# A helical minibinder against a Streptomyces DUF4145 domain

The surface covered by the binder ran along a helix of the target, a DUF4145 domain-containing protein from Streptomyces, and spread onto neighboring segments. Aromatic and aliphatic side chains lay there among histidines and glutamines. The binder was a 70-residue miniprotein with three helices.

Target sequence: MNPLRLRALVTRLPDDISVSLAAQALLGQAVQAEVMMDTLIASRLGRSTYEVLLLQSKAICQLSINAKLGLLQEILEAERWDDDFPFVLPVLRALFTLRNKLAHSLPYEFDGADQGELTANLWSSRRGAVKIEQVSLATMVGLVHSAQHVTQVDMQFLHVRALPEEYWTAE

Starting binder sequence: MSEEIEELFELYREAEKMFKDIMKSDGVSVSDFLRLSKLTNKFNRKFKKFIRDGSNDELRDFIKEMRKNP

The two are predicted to dock like this:
């Protein structure tokens, strides 16, 4: 779901919002973020346009998300880009942590009575036990928007920095 | 440096400052994220247009500035 549409839905219906719409938007942001991670990693490691494409399509796309996060961390630290973009990794790690919880969870319910917050109850089964974890709608919405910014601004800036020299001199 | 490149960096700095303020703040509201999303989308549209339409000299200048430490 487009983050702008999610924002409009959430602000219009905060008291009776379906948490599933926020969850769907978050899952969509996770897909977009992973594509951008693949692009950034490939662009930094490839020495030509051909190598970047080959790395992205044949190697990096096959890594687990944790492996991609680790590679990205090493790139950011080696280039010292985490000094200028200190929230890229924290936002991405939070995004994929919550994405994993949502992917393994059943029904979304609202509970705002005790804490004044709209929350989702995430039901999961692990080793035969039911586990319930709570996530606030505000956390989901904030993370969707933060991930949008990281993906469309911070990582796009870094992508341009990472592009090989060949890409800049193309006719 | 062209006016278009200067406008992109101005917009980038504005969006980045707002984002960092939000991430450091306690009690961030939905309206704060609304304002951020508007800036983020404006930057993204202008950035994509510049990459698509920019001359080789303009793109080279932009990339040179992007590769400097911010």
């Amino acid at each position: 779901m487009n983050p702008l549409r999610l924002r409009a839905l959430v602000t219009r219906l905060p008291d009776d919002i379906s948490v599933s719409l926020a969850a769907q938007a978050l899952l969509g942001q996770a897909v977009q973020a992973e594509v951008m991670m693949d692009t950034l990693i490939a662009s930094r490691l490839g020495r030509s346009t051909y190598e970047v494409l080959l790395l992205q399509s044949k190697a990096i796309c096959q890594l687990s998300i944790n492996a991609k996060l680790g590679l990205l961390q090493e790139i950011l630290e080696a280039e010292r880009w985490d000094d200028d973009f200190p929230f890229v990794l924290p936002v991405l790690r939070a995004l994929f942590t919550l994405r994993n919880k949502l992917a393994h969870s059943l029904p979304y319910e609202f509970d705002g009575a005790d804490q004044g917050e709209l929350t989702a109850n995430l039901w999961s089964s692990r080793r035969g036990a039911v586990k319930i974890e709570q996530v606030s709608l505000a956390t989901m919405v904030g993370l969707v928007h933060s991930a949008q910014h990281v993906t469309q601004v911070d990582m796009q800036f870094l992508h341009v920095r990472a592009l090989p020299e060949e890409y800049w001199t193309a006719e | 440096m062209s006016e278009e490149i200067e406008e992109l960096f101005e917009l980038y700095r504005e969006a980045e400052k707002m984002f960092k303020d939000i991430m450091k703040s306690d009690g961030v509201s939905v309206s704060d994220f609304l304002r951020l999303s508007k800036l983020t989308n404006k930057f993204n549209r202008k950035f994509k247009k510049f990459i698509r339409d920019g001359s080789n000299d303009e793109l080279r200048d932009f990339i040179k500035e992007m590769r400097k430490n911010p």

The binder's first helix faced the target's Phe87, His149 and Phe157, its second followed the stretch from Gly142 to Val160, and its third reached Arg161 and Trp168. In each round, a script made one or more swaps in the template, the best design up to that point. All structures and effects on binding described here were inferred by computation, and none was observed experimentally.

## 1. Position 37

Within the binder, changing serine 37 to tyrosine decreased the predicted affinity for the target. The serine, on the second helix, had hydrogen-bonded to the target's His145 and Gln148. Tyrosine made neither bond, lying instead against Gln148 and the target's N-terminal Met1 and Asn2. The ring's wider reach apparently did not repay the loss of a well-placed hydroxyl, and the template was kept.

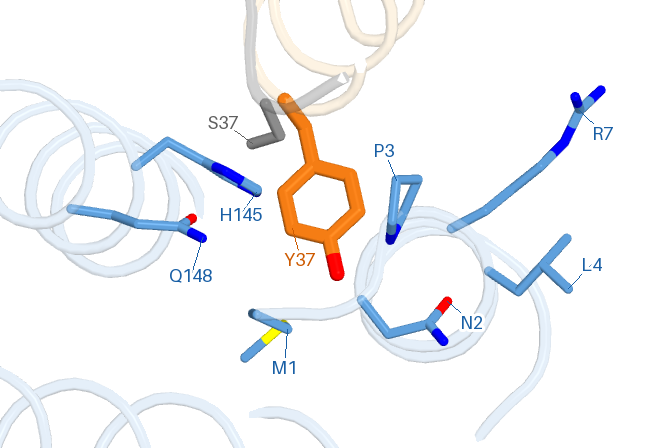
Serine 37 to tyrosine near the target's Met1, Asn2, His145 and Gln148, with the old side chain in gray, the new one in orange and target residues in blue. These views use one predicted model apiece and draw its polar contacts as dashes; the description keeps to bonds found in a majority of the models.

## 2. Positions 40, 60 and 68

Swapping threonine 40 to isoleucine, arginine 60 to histidine and lysine 68 to arginine seemed to leave the modelled affinity far lower. The variant could not be placed reliably on the target and was dropped. Thr40, on the second helix, had hydrogen-bonded to the target's His149 and rested against Gln152 and Val153, whereas the two third-helix residues had made little or no contact. Isoleucine lacks threonine's hydroxyl, which made it the likeliest cause, though it was not tested alone.

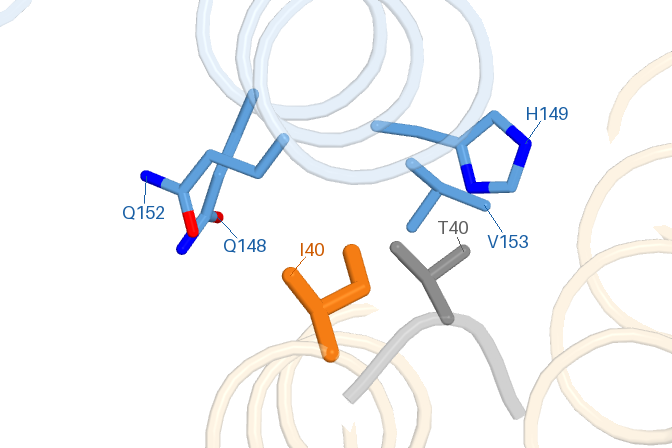
Threonine 40 to isoleucine, with the target's Gln148, His149, Gln152 and Val153.

## 3. Position 64

The likely effect of lysine 64 to arginine was that predicted binding became neither stronger nor weaker. Neither side chain, on the third helix, engaged the target consistently, although the binder's Arg67 gained a contact with the target's Arg161. The swap conserved both charge and flexibility, and the template stayed as it was.

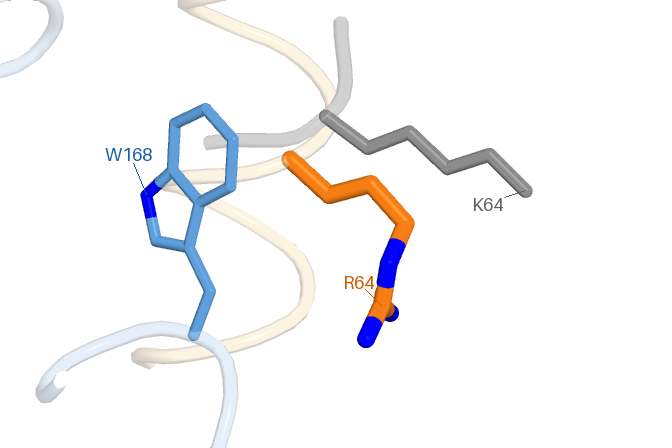
Lysine 64 to arginine, with the target's Trp168.

## 4. Position 15

Alanine 15 to asparagine, compared with the template, was predicted to reduce affinity. The first-helix alanine had only grazed the target's His149. Asparagine reached the target's Val153, but the binder's Lys20 lost its contact with the target's Phe87. A polar amide is a poor partner for valine and favors a helix less than alanine does, and either property may have contributed. Alanine was retained.

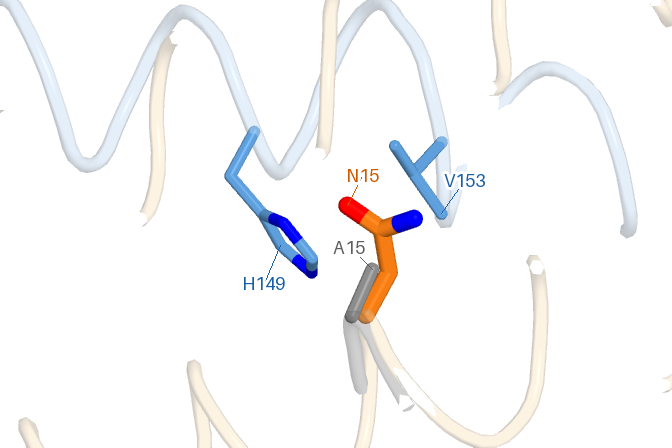
Alanine 15 to asparagine, with the target's His149 and Val153.

## 5. Position 12

Upon swapping tyrosine 12 to arginine, the complex was predicted to form less readily. From the first helix, the tyrosine had covered the target's Phe85, Val153 and Phe157. Arginine still met the phenylalanines but lost the valine. A slender, charged side chain probably filled this hydrophobic patch less well than a ring, and the swap was not adopted.

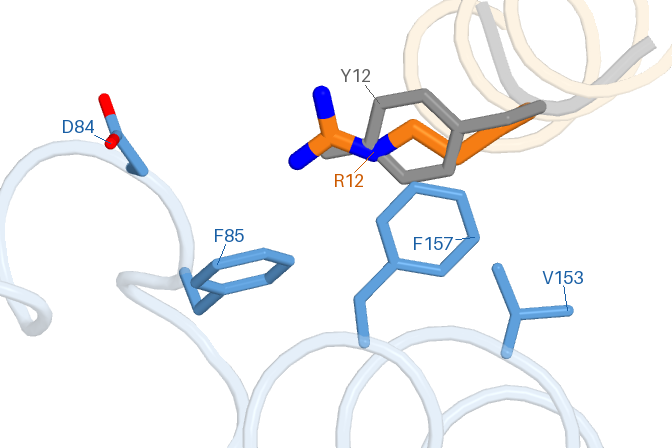
Tyrosine 12 to arginine, with the target's Phe85, Val153 and Phe157.

## 6. Position 19

Seemingly, the phenylalanine 19 to arginine variant had a much lower computed affinity than the template. Phe19, on the first helix, had nestled among the target's Phe87, Ser146, His149 and Val150. With arginine there, no dependable binding arrangement emerged. Burying a charge in this largely nonpolar site would be costly, which plausibly explained the size of the loss. The template was unchanged.

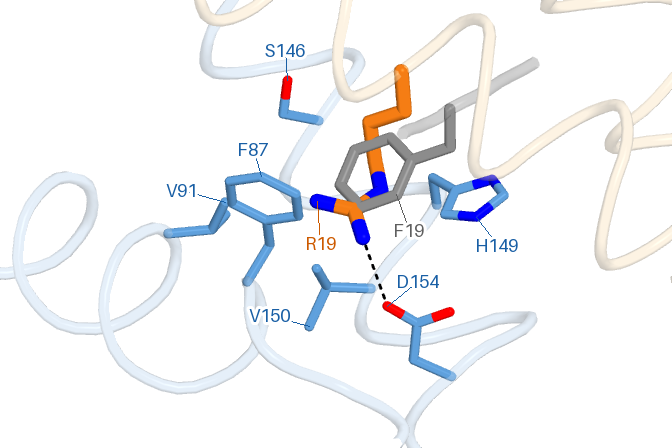
Phenylalanine 19 to arginine, with the target's Phe87, Ser146, His149 and Val150.

## 7. Positions 16, 40 and 67

Changing glutamate 16, threonine 40 and arginine 67 each to tyrosine sharply decreased the predicted affinity. The binder's position became uncertain, and the variant was discarded. Glu16 and Thr40 had both hydrogen-bonded to the target's His149, the glutamate despite lying near the like-charged Asp154. Arg67 had bonded to the backbone of the target's Arg161 and Leu163. Bulky rings thus replaced polar contacts on every helix, and no single swap could be blamed.

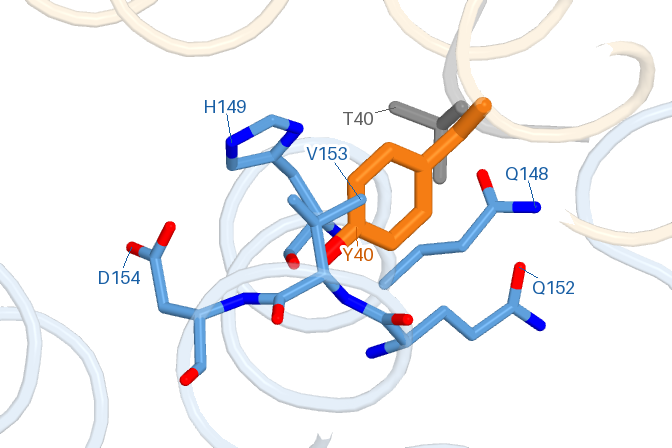
Threonine 40 to tyrosine, superimposed on the earlier design's pose, with the target's Gln148, His149, Gln152 and Val153.

## 8. Position 59

It appeared that leucine 59 to isoleucine left the predicted affinity higher. The leucine, on the third helix, had made no lasting contact, whereas isoleucine lay against the target's Trp168 and Thr169. The two residues are isomers, so the gain probably came from shape, with the altered branching presenting hydrocarbon to the tryptophan. This variant became the template.

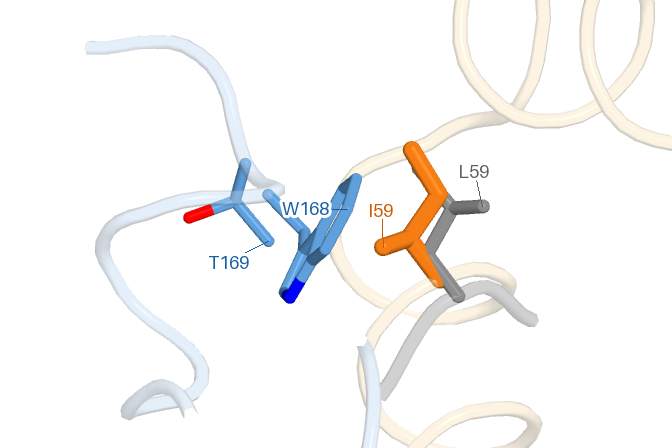
Leucine 59 to isoleucine, with the target's Trp168 and Thr169.

## 9. Position 23

The expected effect of methionine 23 to glutamine was much weaker binding. Like the methionine, this first-helix glutamine rested on the target's Phe87, and it added a hydrogen bond to Ser146. The binder as a whole, however, moved on the target. The local contacts did not explain the loss, and the swap was set aside.

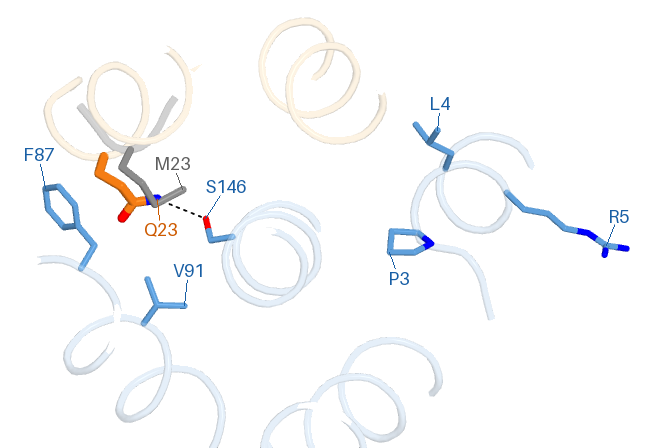
Methionine 23 to glutamine, with the target's Phe87, Val91 and Ser146.

## 10. Positions 9, 28 and 47

Phenylalanine 9 to histidine, valine 28 to leucine and phenylalanine 47 to lysine were together predicted to reduce affinity greatly. His9 gave up a slight contact with the target's Phe157, and loop residue 28 remained marginal. On the second helix, Phe47 had lain against the target's Gln156 and Val160, but lysine merely brushed Gln152 and Gln156.

The binder settled differently. Its Asn44 gained a hydrogen bond to the target's Gln152, while its Thr40, Ile59 and Met66 lost contacts. Removing aromatic cover may have loosened the interface, although the swaps were not separated. None was kept.

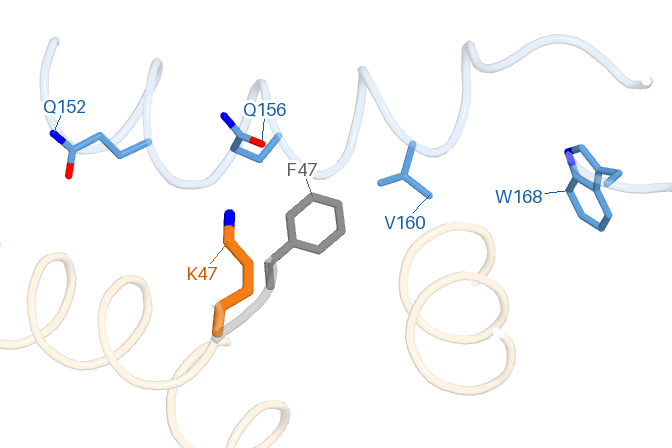
Phenylalanine 47 to lysine, with the target's Gln152, Gln156 and Val160.

## 11. Positions 23, 33 and 69

Upon swapping methionine 23 to glutamine, phenylalanine 33 to tyrosine and asparagine 69 to alanine, the modelled complex formed more readily. Gln23 again met the target's Phe87 and hydrogen-bonded to Ser146. Tyr33, on the second helix, kept the phenylalanine's contacts with the target's Gly142 and His145. In the binder's C-terminal loop, where asparagine had been unengaged, Ala69 touched the target's Phe157 and made a backbone hydrogen bond to Arg161, as the binder's Met66 lost its own.

Since Gln23 alone had fared much worse, its effect evidently depended on one or both companion swaps. All three entered the template.

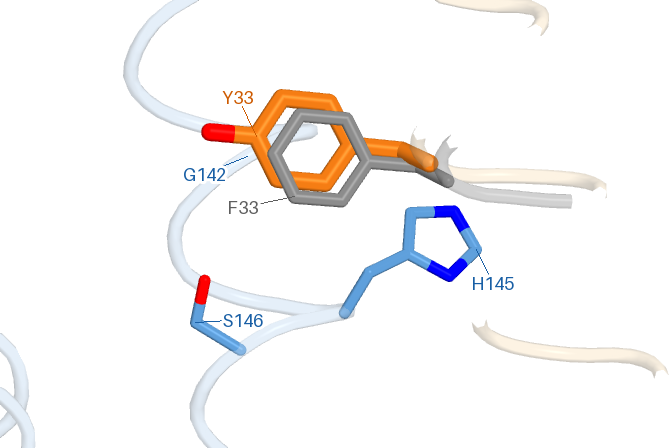
Phenylalanine 33 to tyrosine, with the target's Gly142, His145 and Ser146.

## 12. Positions 12, 19 and 24

The variant combining tyrosine 12 to leucine, phenylalanine 19 to tyrosine and lysine 24 to phenylalanine seemingly had a far lower predicted affinity than the template. It yielded no trustworthy complex and was abandoned. All three swaps lay on the first helix. They removed a ring from the target's Val153 and Phe157, added a hydroxyl in the site by Val150, and replaced a flexible chain against Phe87. Any of these could have disturbed the fit.

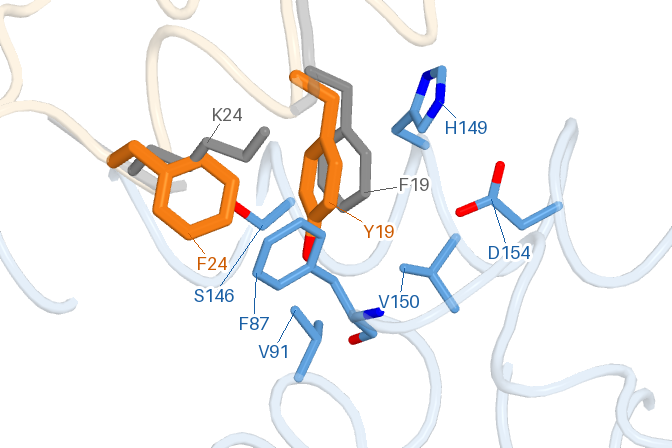
Phenylalanine 19 to tyrosine and lysine 24 to phenylalanine, superimposed on the earlier design's pose, with the target's Phe87, Ser146, His149 and Val150.

## 13. Position 37

In the binder, serine 37 to methionine lowered the computed affinity. Methionine leaned on the target's His145 but did not reproduce the serine's hydrogen bonds to that residue and Gln148. Tyrosine had forfeited the same bonds, so both results suggested that a small polar group suited this site better than added bulk. Serine remained.

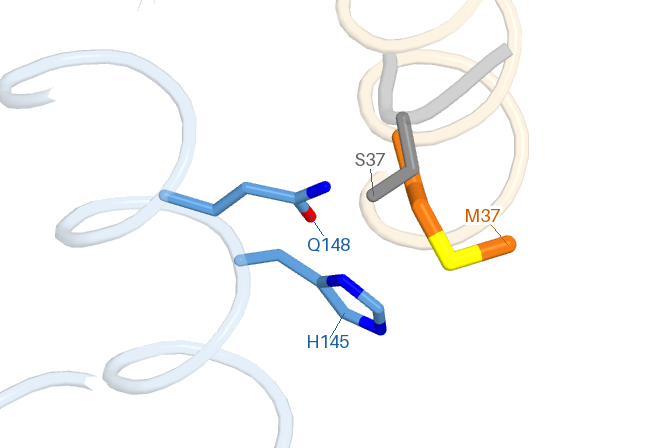
Serine 37 to methionine, with the target's His145 and Gln148.

## 14. Positions 19, 43 and 69

Phenylalanine 19 to methionine, phenylalanine 43 to tyrosine and alanine 69 to glycine appeared to leave the predicted affinity much lower. Met19 no longer reached the target's Val150, and Tyr43, on the second helix, kept Val153 but lost Phe157. Gly69 lost both Phe157 and the backbone bond to Arg161, perhaps because glycine made the tail more flexible. The binder's Lys20, Gln23 and Lys24 also lost interactions, though its Asn44 gained a hydrogen bond. The losses were too dispersed to assign to one swap, and the template stood.

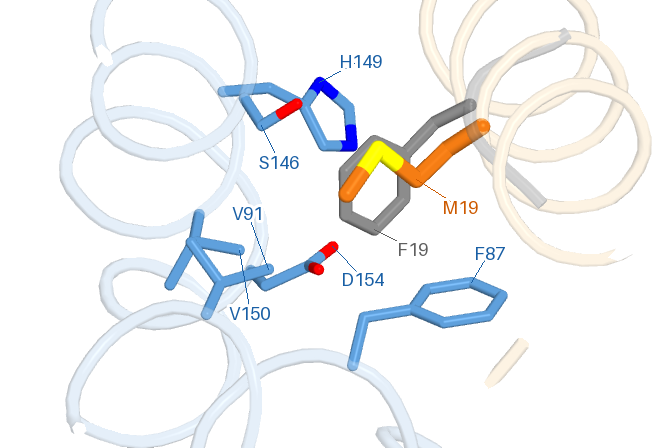
Phenylalanine 19 to methionine, with the target's Phe87, Ser146, His149 and Val150.

## 15. Positions 36, 43 and 69

The likely result of leucine 36 to tyrosine, phenylalanine 43 to glutamine and alanine 69 to valine was far weaker predicted binding. The binder could not be positioned with any certainty, and the swaps were rejected. Leu36, on the second helix, had sat against the target's His149, Phe43 against Val153 and Phe157, and Ala69 against Phe157. Crowding at positions 36 or 69, or a polar amide in place of the ring at 43, could each have been responsible.

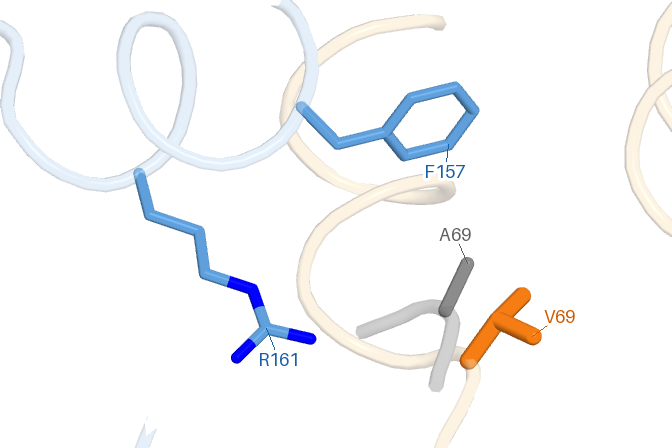
Alanine 69 to valine, superimposed on the earlier design's pose, with the target's Phe157 and Arg161.

## 16. Position 63

Relative to the template, isoleucine 63 to phenylalanine was predicted to enhance affinity. The third-helix isoleucine had touched the target's Val160 and Trp168. Phenylalanine kept both and extended to Leu163 and Tyr167. The binder's Lys64 and Arg67 also came to rest on that tryptophan, while its Pro70 left the target's Asp84. The larger ring probably filled a hydrophobic recess that isoleucine had only partly occupied, and the variant became the template.

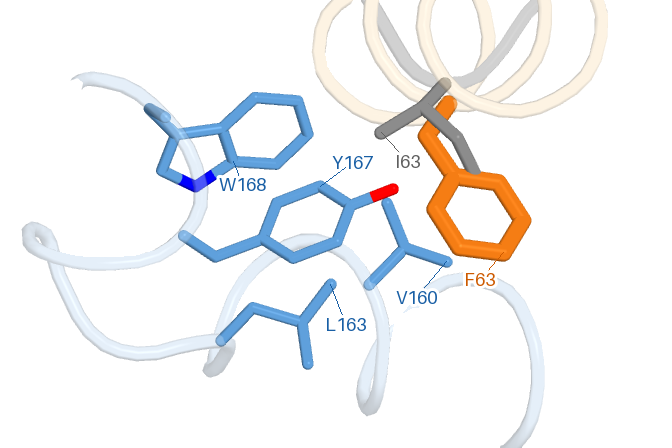
Isoleucine 63 to phenylalanine, with the target's Val160, Leu163, Tyr167 and Trp168.

## 17. Positions 23, 41 and 69

After glutamine 23 to tyrosine, asparagine 41 to histidine and alanine 69 to tryptophan, the complex was expected to form less readily. His41, on the second helix, preserved the hydrogen bond to the target's Gln148, and Trp69 kept the alanine's contacts. Tyr23 stayed against the target's Phe87 but lost the bond to Ser146, and the binder's Lys20 lost its bond to the backbone of the target's Asp84. These losses may have outweighed new contacts between the binder's Pro70 and the target's Asp84 and Phe85. The template was retained.

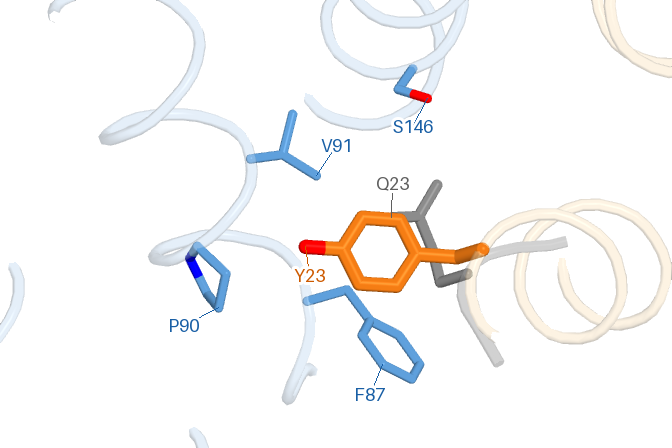
Glutamine 23 to tyrosine, with the target's Phe87, Pro90, Val91 and Ser146.

## The resulting design and the target's preferences

The best design overall came from round 16 and carried Gln23, Tyr33, Ile59, Phe63 and Ala69. It was predicted to bind far better than the starting design, and its interface was modelled with confidence.

Final binder sequence: MSEEIEELFELYREAEKMFKDIQKSDGVSVSDYLRLSKLTNKFNRKFKKFIRDGSNDEIRDFFKEMRKAP

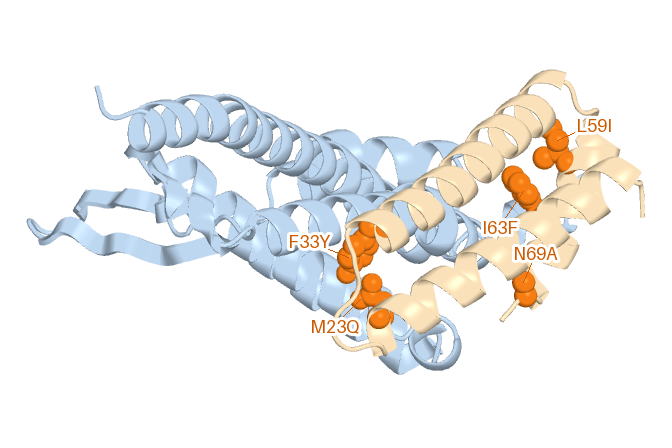
The whole final complex, with the target in pale blue, the binder in pale orange and the side chains that differ from the start as orange spheres.

The predictions favored aromatic binder residues over the target's hydrophobic patches: Phe19 between Phe87 and Val150, Tyr12 over Val153 and Phe157, and Phe63 among Val160, Leu163, Tyr167 and Trp168. Phe9, Phe43 and Phe47 extended this cover, though they were changed only in combination. Isoleucine was preferred to leucine at binder position 59, although it was not among the final design's main contacts.

Around the target's His145, Gln148 and His149, the predictions favored hydrogen-bonding side chains, most clearly the binder's small Ser37, accompanied by Glu16, Thr40 and Asn41. Gln23, Tyr33 and Ala69 were supported only as a set. The swaps to avoid were those that put a charge at binder positions 12 or 19, bulk at 37, asparagine at 15, or glutamine at 23 without its companion swaps.